The target is a nitroreductase family deazaflavin-dependent oxidoreductase from Microbispora.

Target sequence: MARRSRLFNLAIKCICDWHVRTYRRTGGRRPATMRGIPVLLLTTRGRRTGLPRTRPVGYGRDGRRFVVIASNGGDDATPAWWLNLRHDPVAEIEVGGAGGLTALKVRAVEATGEEYERLWRMMSRRHPVYEGYKGMTPRHIPVVVLDPLDALPA

Starting minibinder sequence: SDEDDEGDAAAFRALIAAGDAVADDLRDDYFLDHLATLAVWSENISLKVAIVDLAVAGGLDDLVDELLRYAENDPDAPEEAKEELRRRARRR

A model of the two together, with the target as the first chain:
């Protein structure tokens, strides 16, 4: 549904491109948050093209795992990055920290059942905006766990 | 390009200058999330002021309050810039 005009989509794309470039240039220091929510850069492989596509996404931590919510700001449409991950769950993230930008390979897994409920509560207690998004759409909003692959070989 | 920050700002200002179409769409939370990020983190004071003006004109009091809070808590922001943002916010 065209809730967003072509002009809107262009504006959002311009802001996202600025965010990605600046985040990389500054080692993840700027823009470090979106609406107060810490962000990482998520690079997924496009379903049709196989080409990398990078987006800033709000995240939380659950131990060594990264938690992202496929809310699309409460829009009824599923974010493209989640559709890409459902096709190919191996992705890369770039996240800022004290030592600069860290790049990791991750595997995406959708949380279900009790884990969904626990992670949703964790994210929404930190960032109440997620409860607002839930009220804006009838679709189920996925909670996605990004599990670092680099720690697996042991 | 790493040096396109001025180009991105100019493109965004052109979208703001498109006027009523952007103002009507200011109720879209996905757009507001990105707009707020730009306003909080951009180093371009003129752009921050323009976004505050847009938020004031759109009746987006929560966004204006958020932008002021971040500016007030930024130790690197010049006091003149903070005062300009306060002045614009009082037009509510």
């Amino acid at each position: 549904m065209a809730r967003r005009s072509r002009l809107f989509n262009l504006a959002i794309k311009c802001i996202c491109d600025w965010h990605v470039r600046t985040y990389r240039r500054t080692g993840g220091r700027r823009p470090a948050t979106m609406r107060g929510i810490p962000v990482l850069l998520l690079t997924t492989r496009g379903r049709r093209t196989g080409l990398p596509r990078t987006r800033p996404v709000g995240y939380g931590r659950d131990g060594r795992r990264f938690v992202v919510i496929a809310s699309n700001g409460g829009d009824d449409a599923t974010p493209a990055w989640w559709l890409n991950l459902r096709h190919d769950p191996v992705a890369e993230i770039e996240v800022g920290g004290a030592g600069g930008l860290t790049a990791l390979k991750v595997r995406a897994v959708e949380a279900t059942g009790e884990e969904y409920e626990r992670l949703w509560r964790m994210m929404s207690r930190r960032h109440p905006v997620y409860e607002g998004y839930k009220g804006m759409t009838p679709r189920h909003i996925p909670v996605v766990v990004l599990d670092p692959l680099d720690a697996l070989p042991a | 390009s790493d040096e396109d920050d001025e180009g991105d700002a100019a493109a965004f200002r052109a979208l703001i200058a498109a006027g009523d179409a952007v103002a009507d769409d200011l109720r879209d939370d996905y757009f507001l999330d990105h707009l707020a990020t730009l306003a909080v983190w951009s180093e371009n004071i003129s752009l921050k002021v323009a976004i505050v003006d847009l938020a004031v004109a759109g009746g987006l009091d929560d966004l204006v309050d958020e932008l002021l809070r971040y500016a007030e808590n930024d130790p690197d922001a010049p006091e003149e810039a903070k005062e300009e943002l306060r002045r614009r916010a009082r037009r509510r």

All structures and outcomes here are computed predictions, untested by experiment.

## Trial 1: p.Asp33Tyr

Binder Asp33, in helix 3, forms a salt bridge with target Arg35, hydrogen-bonds to Tyr133 and rests against Met34. Set against the starting design, the predicted affinity of the p.Asp33Tyr variant comes out far behind. Tyr33 cannot be placed reliably, so its contacts are unknown, but losing the charge that pairs with Arg35 is a likely cause. The starting sequence remains the working design.

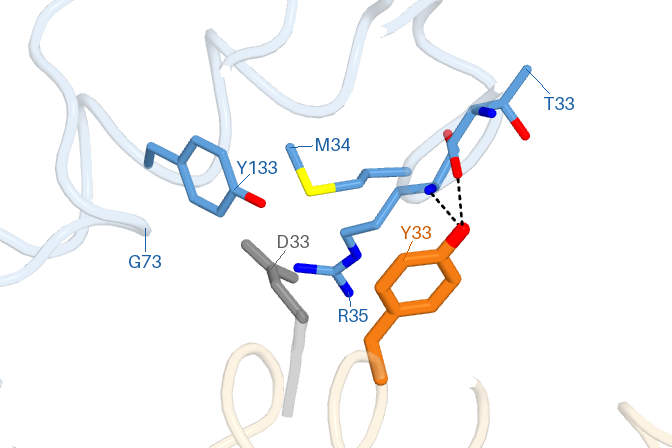
The p.Asp33Tyr site, with the old side chain gray, the new one orange, and target residues including Met34, Arg35 and Tyr133 blue. Here and below, any dashes link polar atoms that lie close in one sampled model; the discussion ignores those that don't recur across predictions.

## Trial 2: p.Asp28Trp

Binder Asp28 sits in a loop, pairing with target Arg4 and touching Phe8. As a result of p.Asp28Trp, predicted affinity decreases. Tryptophan still touches Phe8, but the salt bridge is gone, and extra bulk apparently cannot replace that polar link. The mutation is discarded.

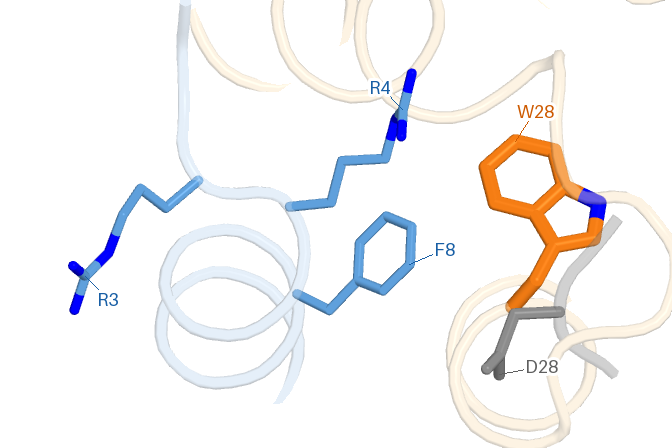
The p.Asp28Trp site with target Arg3, Arg4 and Phe8.

## Trial 3: p.Leu38Ala

Leu38, in binder helix 3, lies against target Ile15 and Trp18. For predicted binding, p.Leu38Ala is an improvement on the working design. Alanine keeps the same partners, so local contacts do not explain the gain. The smaller side chain may let binder helix 1 settle closer: its Asp5, Asp8 and Ala14 gain contacts with target Arg21, Cys14 and Leu7, respectively, although binder Asp29 and Tyr30 lose some. The mutation is carried forward.

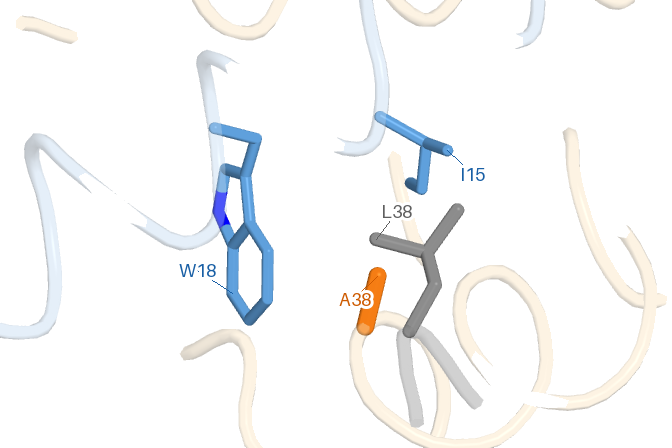
The p.Leu38Ala site with target Ile15 and Trp18.

## Trial 4: p.Asp29Asn

At the start of binder helix 3, Asp29 only grazes target Gly73 and Met136. The p.Asp29Asn form of the binder is predicted to grip the target more tightly. Asparagine settles against Gly73 and hydrogen-bonds to its backbone. An amide can donate a hydrogen bond where a carboxylate cannot, which probably explains the gain. Asn29 joins the working design.

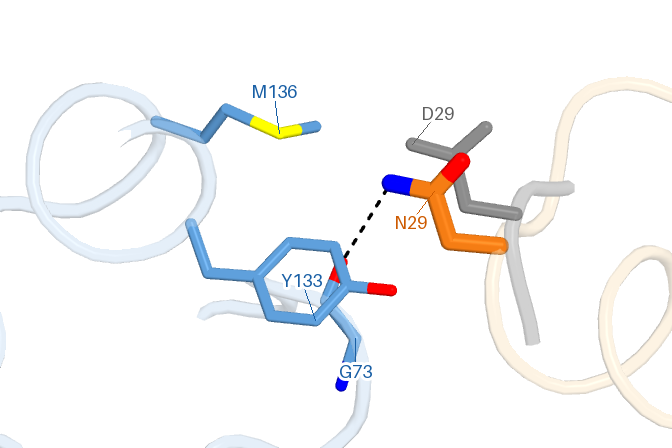
The p.Asp29Asn site with target Gly73, Tyr133 and Met136.

## Trial 5: p.Asp8Leu + p.Ala11Val

In helix 1, binder Asp8 touches target Cys14 and pairs with Arg21, while binder Ala11 brushes target Leu7 and Cys14. Together, p.Asp8Leu + p.Ala11Val raise this binder's computed affinity. Leu8 gives up the salt bridge but covers target Cys14, Ile15 and Trp18, and Val11 meets target Ala11 and Cys14. Nonpolar side chains seem to suit this hydrophobic face of the target helix. Neither mutation can be credited separately, and both are kept.

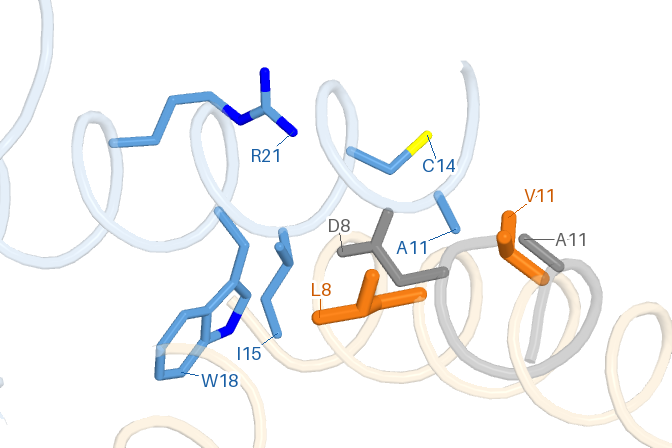
The p.Asp8Leu + p.Ala11Val sites with target Ala11, Cys14, Ile15, Trp18 and Arg21.

## Trial 6: p.Phe12Tyr

Phe12, in binder helix 1, leans on target Ile15. The modelled affinity of the p.Phe12Tyr variant, set against the working design, comes out behind. Tyrosine still meets Ile15, but the surrounding packing shifts: binder Phe31 gains contact with that residue and binder Leu35 loses it. The added hydroxyl may fit poorly among nonpolar neighbors. Phe12 stays.

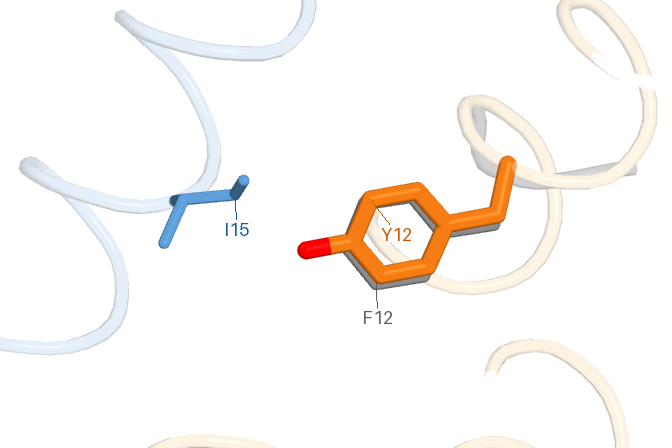
The p.Phe12Tyr site with target Ile15.

## Trial 7: p.Asp28Ser

Binder Asp28 pairs with target Arg4 and touches Phe8, but also lies near the negative charge of target Asp75. As a result of p.Asp28Ser, predicted affinity increases. Serine hydrogen-bonds to both Arg4 and Asp75 while still touching Phe8, and binder Asn29 gains a backbone hydrogen bond to Asp75. Serine likely relieves charge repulsion while preserving the polar link that tryptophan loses. The working design takes on Ser28.

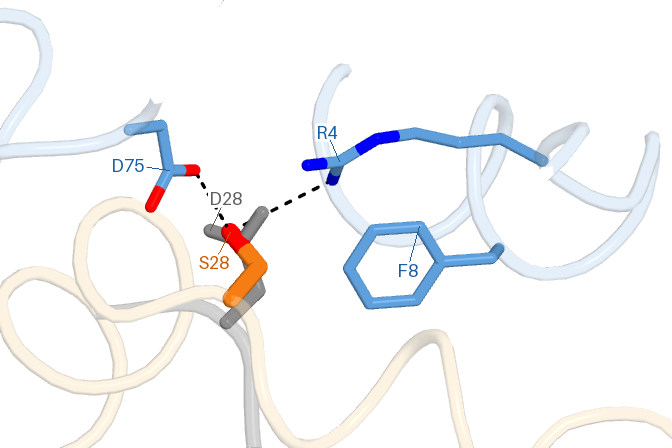
The p.Asp28Ser site with target Arg4, Phe8 and Asp75.

## Trial 8: p.Asp5Met

Asp5, in binder helix 1, touches target Trp18 and hydrogen-bonds to it. The p.Asp5Met form is expected to grip the target less tightly. Methionine keeps the contact without the hydrogen bond, suggesting that the indole needs a polar partner here. Binder Asn29 also loses its bond to target Gly73. Asp5 is retained.

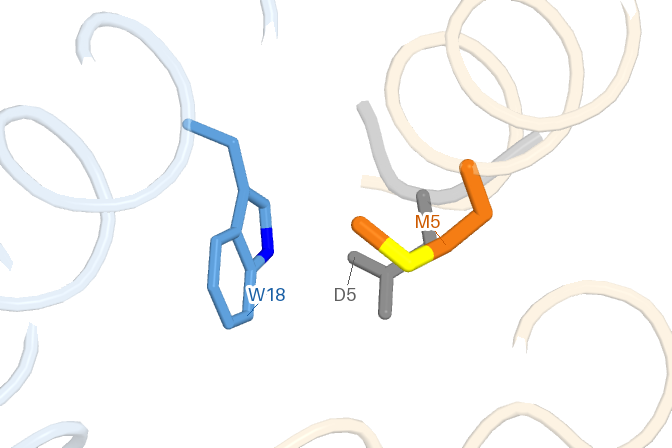
The p.Asp5Met site with target Trp18.

## Trial 9: p.Asp4Ile + p.Phe31Ile

Binder Asp4, in helix 1, forms a salt bridge with target Arg21, and binder Phe31, in helix 3, sits against target Phe8 and Ile12. Here is what p.Asp4Ile + p.Phe31Ile does: it sharply lowers predicted affinity. Ile4 touches target Trp18 and Arg21, while Ile31 keeps the old partners and adds target Ile15. The lost salt bridge, the lost aromatic ring or both may be responsible. Neither mutation is kept.

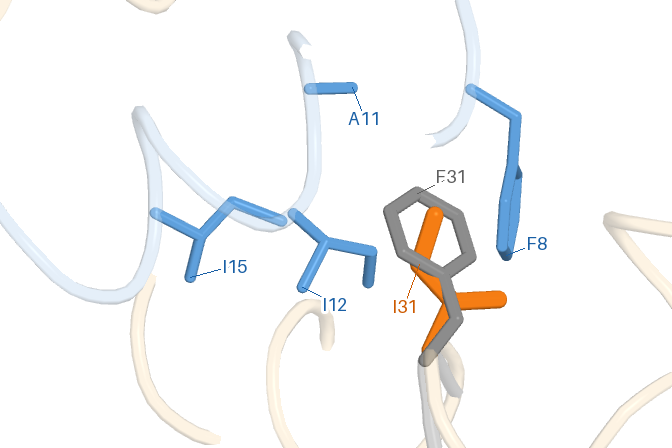
The p.Phe31Ile site with target Phe8, Ala11, Ile12 and Ile15.

## Trial 10: p.Leu47Phe

Leu47 reaches target Trp18 from binder helix 4. The computed affinity of the p.Leu47Phe variant comes out behind that of the working design. Phenylalanine also meets Trp18, but binder Asp5 no longer rests against that ring, and binder Val11 leaves target Cys14. The larger side chain may disturb the seating of helix 1. Leu47 stays.

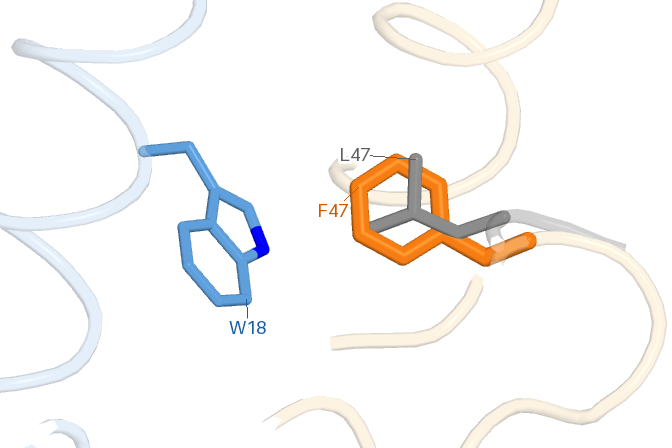
The p.Leu47Phe site with target Trp18.

## Trial 11: p.Phe31Val

The ring of binder Phe31 spans target Phe8 and Ile12. As a result of p.Phe31Val, modelled affinity decreases. Valine reaches Ile12 but not Phe8, and binder Asp25 loses its hydrogen bonding to target Ser5. A short, branched side chain probably underfills this site, so the mutation is dropped.

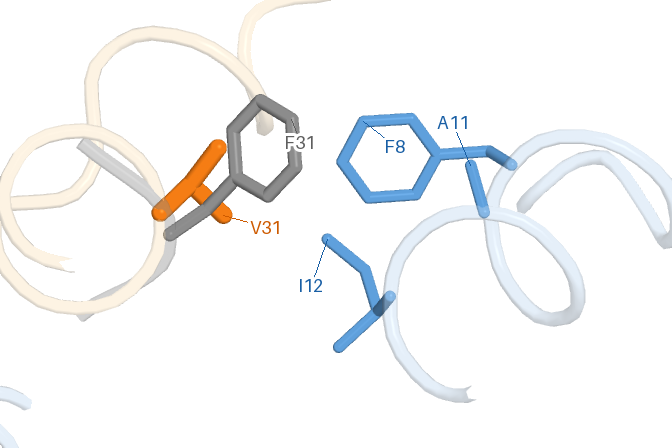
The p.Phe31Val site with target Phe8, Ala11 and Ile12.

## Trial 12: p.Phe31Tyr + p.Ser42Leu

Binder Phe31 contacts target Phe8 and Ile12, while Ser42, in a binder loop, touches target Trp18. In predicted binding, p.Phe31Tyr + p.Ser42Leu is a large regression from the working design. Tyr31 retains only Ile12, Leu42 finds no lasting partner, and binder Asp5 parts from target Trp18. Disruption around either Phe8 or Trp18 could account for the decline. Both mutations are set aside.

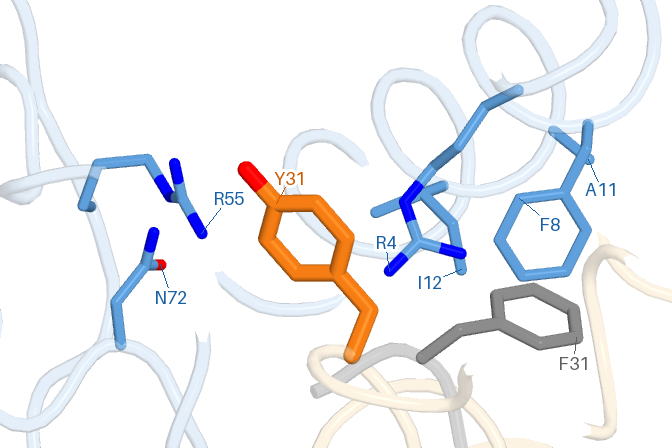
The p.Phe31Tyr site with target residues including Phe8, Ile12, Arg55 and Asn72.

## Trial 13: p.Asp33Tyr + p.Leu47Met

Binder Asp33 makes its salt bridge to target Arg35 and its hydrogen bond to Tyr133, and binder Leu47 touches target Trp18. The p.Asp33Tyr + p.Leu47Met form is predicted to grip less tightly. The new side chains keep the same neighbors, but Tyr33 makes neither polar bond, a plausible cause given trial 1. The milder drop here cannot be credited to methionine, because the working design also differs. Neither mutation is adopted.

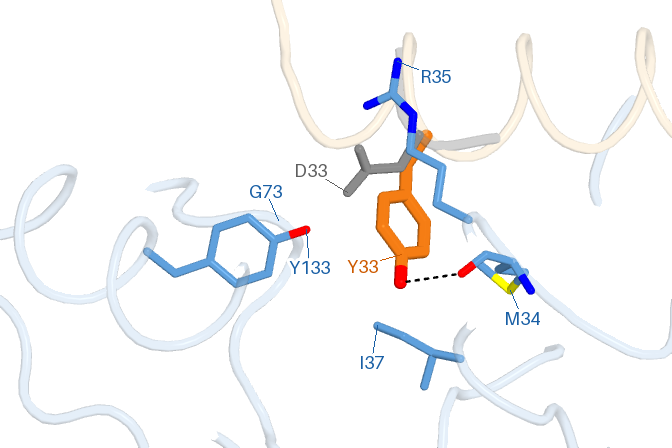
The p.Asp33Tyr site with target residues including Met34, Arg35 and Tyr133.

## Trial 14: p.Val22Asn

Val22, in binder helix 2, makes only glancing contact with target Ser5. The effect of p.Val22Asn is to lower computed affinity. Asparagine makes no stable target contact, and nearby binder Asp25 loses its hydrogen bonding to Ser5. The cause is probably indirect, perhaps a shift in helix 2. Val22 remains.

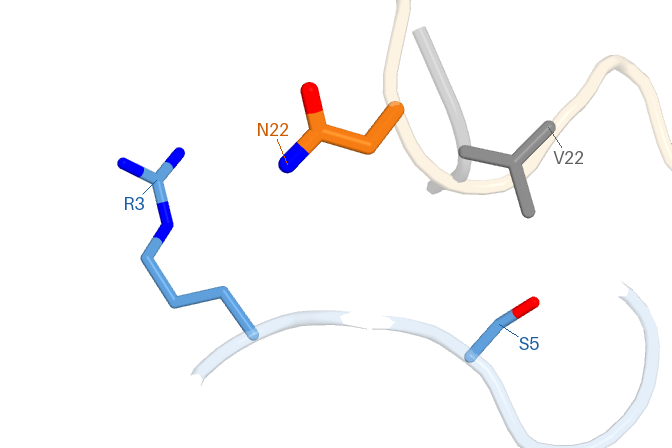
The p.Val22Asn site with target Arg3 and Ser5.

## Trial 15: p.Ser28Gln + p.Tyr30His

Binder Ser28 hydrogen-bonds to target Arg4 and Asp75 and touches Phe8, while Tyr30, in binder helix 3, rests on target Ile12 and Asn72. Set against the working design, the predicted affinity of the p.Ser28Gln + p.Tyr30His variant comes out behind. His30 keeps those neighbors and adds hydrogen bonding to Asp75, but Gln28 retains only Phe8. Glutamine may be too long to reproduce serine's bonds, though histidine could share the blame. The pair is discarded.

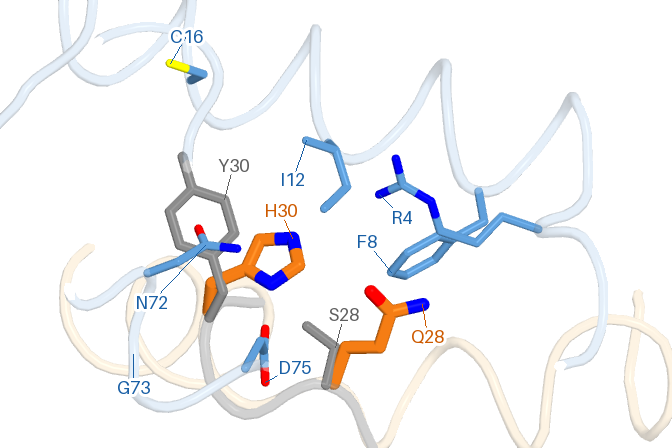
The p.Ser28Gln + p.Tyr30His sites with target residues including Arg4, Phe8, Ile12, Asn72 and Asp75.

## The resulting design

The highest-ranked variant carries p.Asp8Leu + p.Ala11Val + p.Asp28Ser + p.Asp29Asn + p.Leu38Ala and is predicted to bind far better than the starting design.

Its sequence: SDEDDEGLAAVFRALIAAGDAVADDLRSNYFLDHLATAAVWSENISLKVAIVDLAVAGGLDDLVDELLRYAENDPDAPEEAKEELRRRARRR

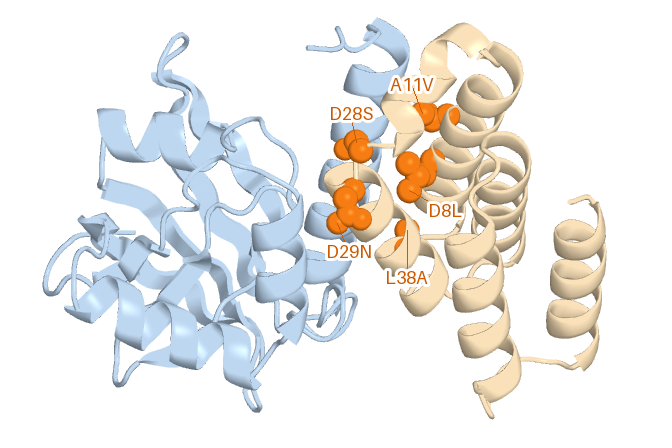
The whole final complex, with the target pale blue, the binder pale orange, and side chains that differ from the start as orange spheres.

## What the target wants

Along the target's hydrophobic helix, from Leu7 to Trp18, the predictions favor nonpolar binder side chains of well-matched size: Leu8 together with Val11, phenylalanine at 12 and 31, a small alanine at 38, and leucine at 47.

Around that patch they favor specific polar partners. Binder position 33 prefers aspartate, facing target Arg35 and Tyr133, and position 5 a hydrogen-bond acceptor for target Trp18. Positions 28 and 29 prefer compact, neutral hydrogen-bonding residues, serine and asparagine, near target Arg4, Gly73 and Asp75. Binder Asp4 pairs with target Arg21, though it is never varied alone. The modelled interface also includes binder Trp41 against the target loop from Arg30 to Thr33, and binder Glu43 and Glu66 paired with target Arg30 and Arg35, none of which the trials test.

The predictions argue against placing an acid beside target Asp75, trading the polar bonds at binder positions 5, 28 and 33 for bulk, shrinking position 31, enlarging position 47, or adding polarity at positions 12 and 22.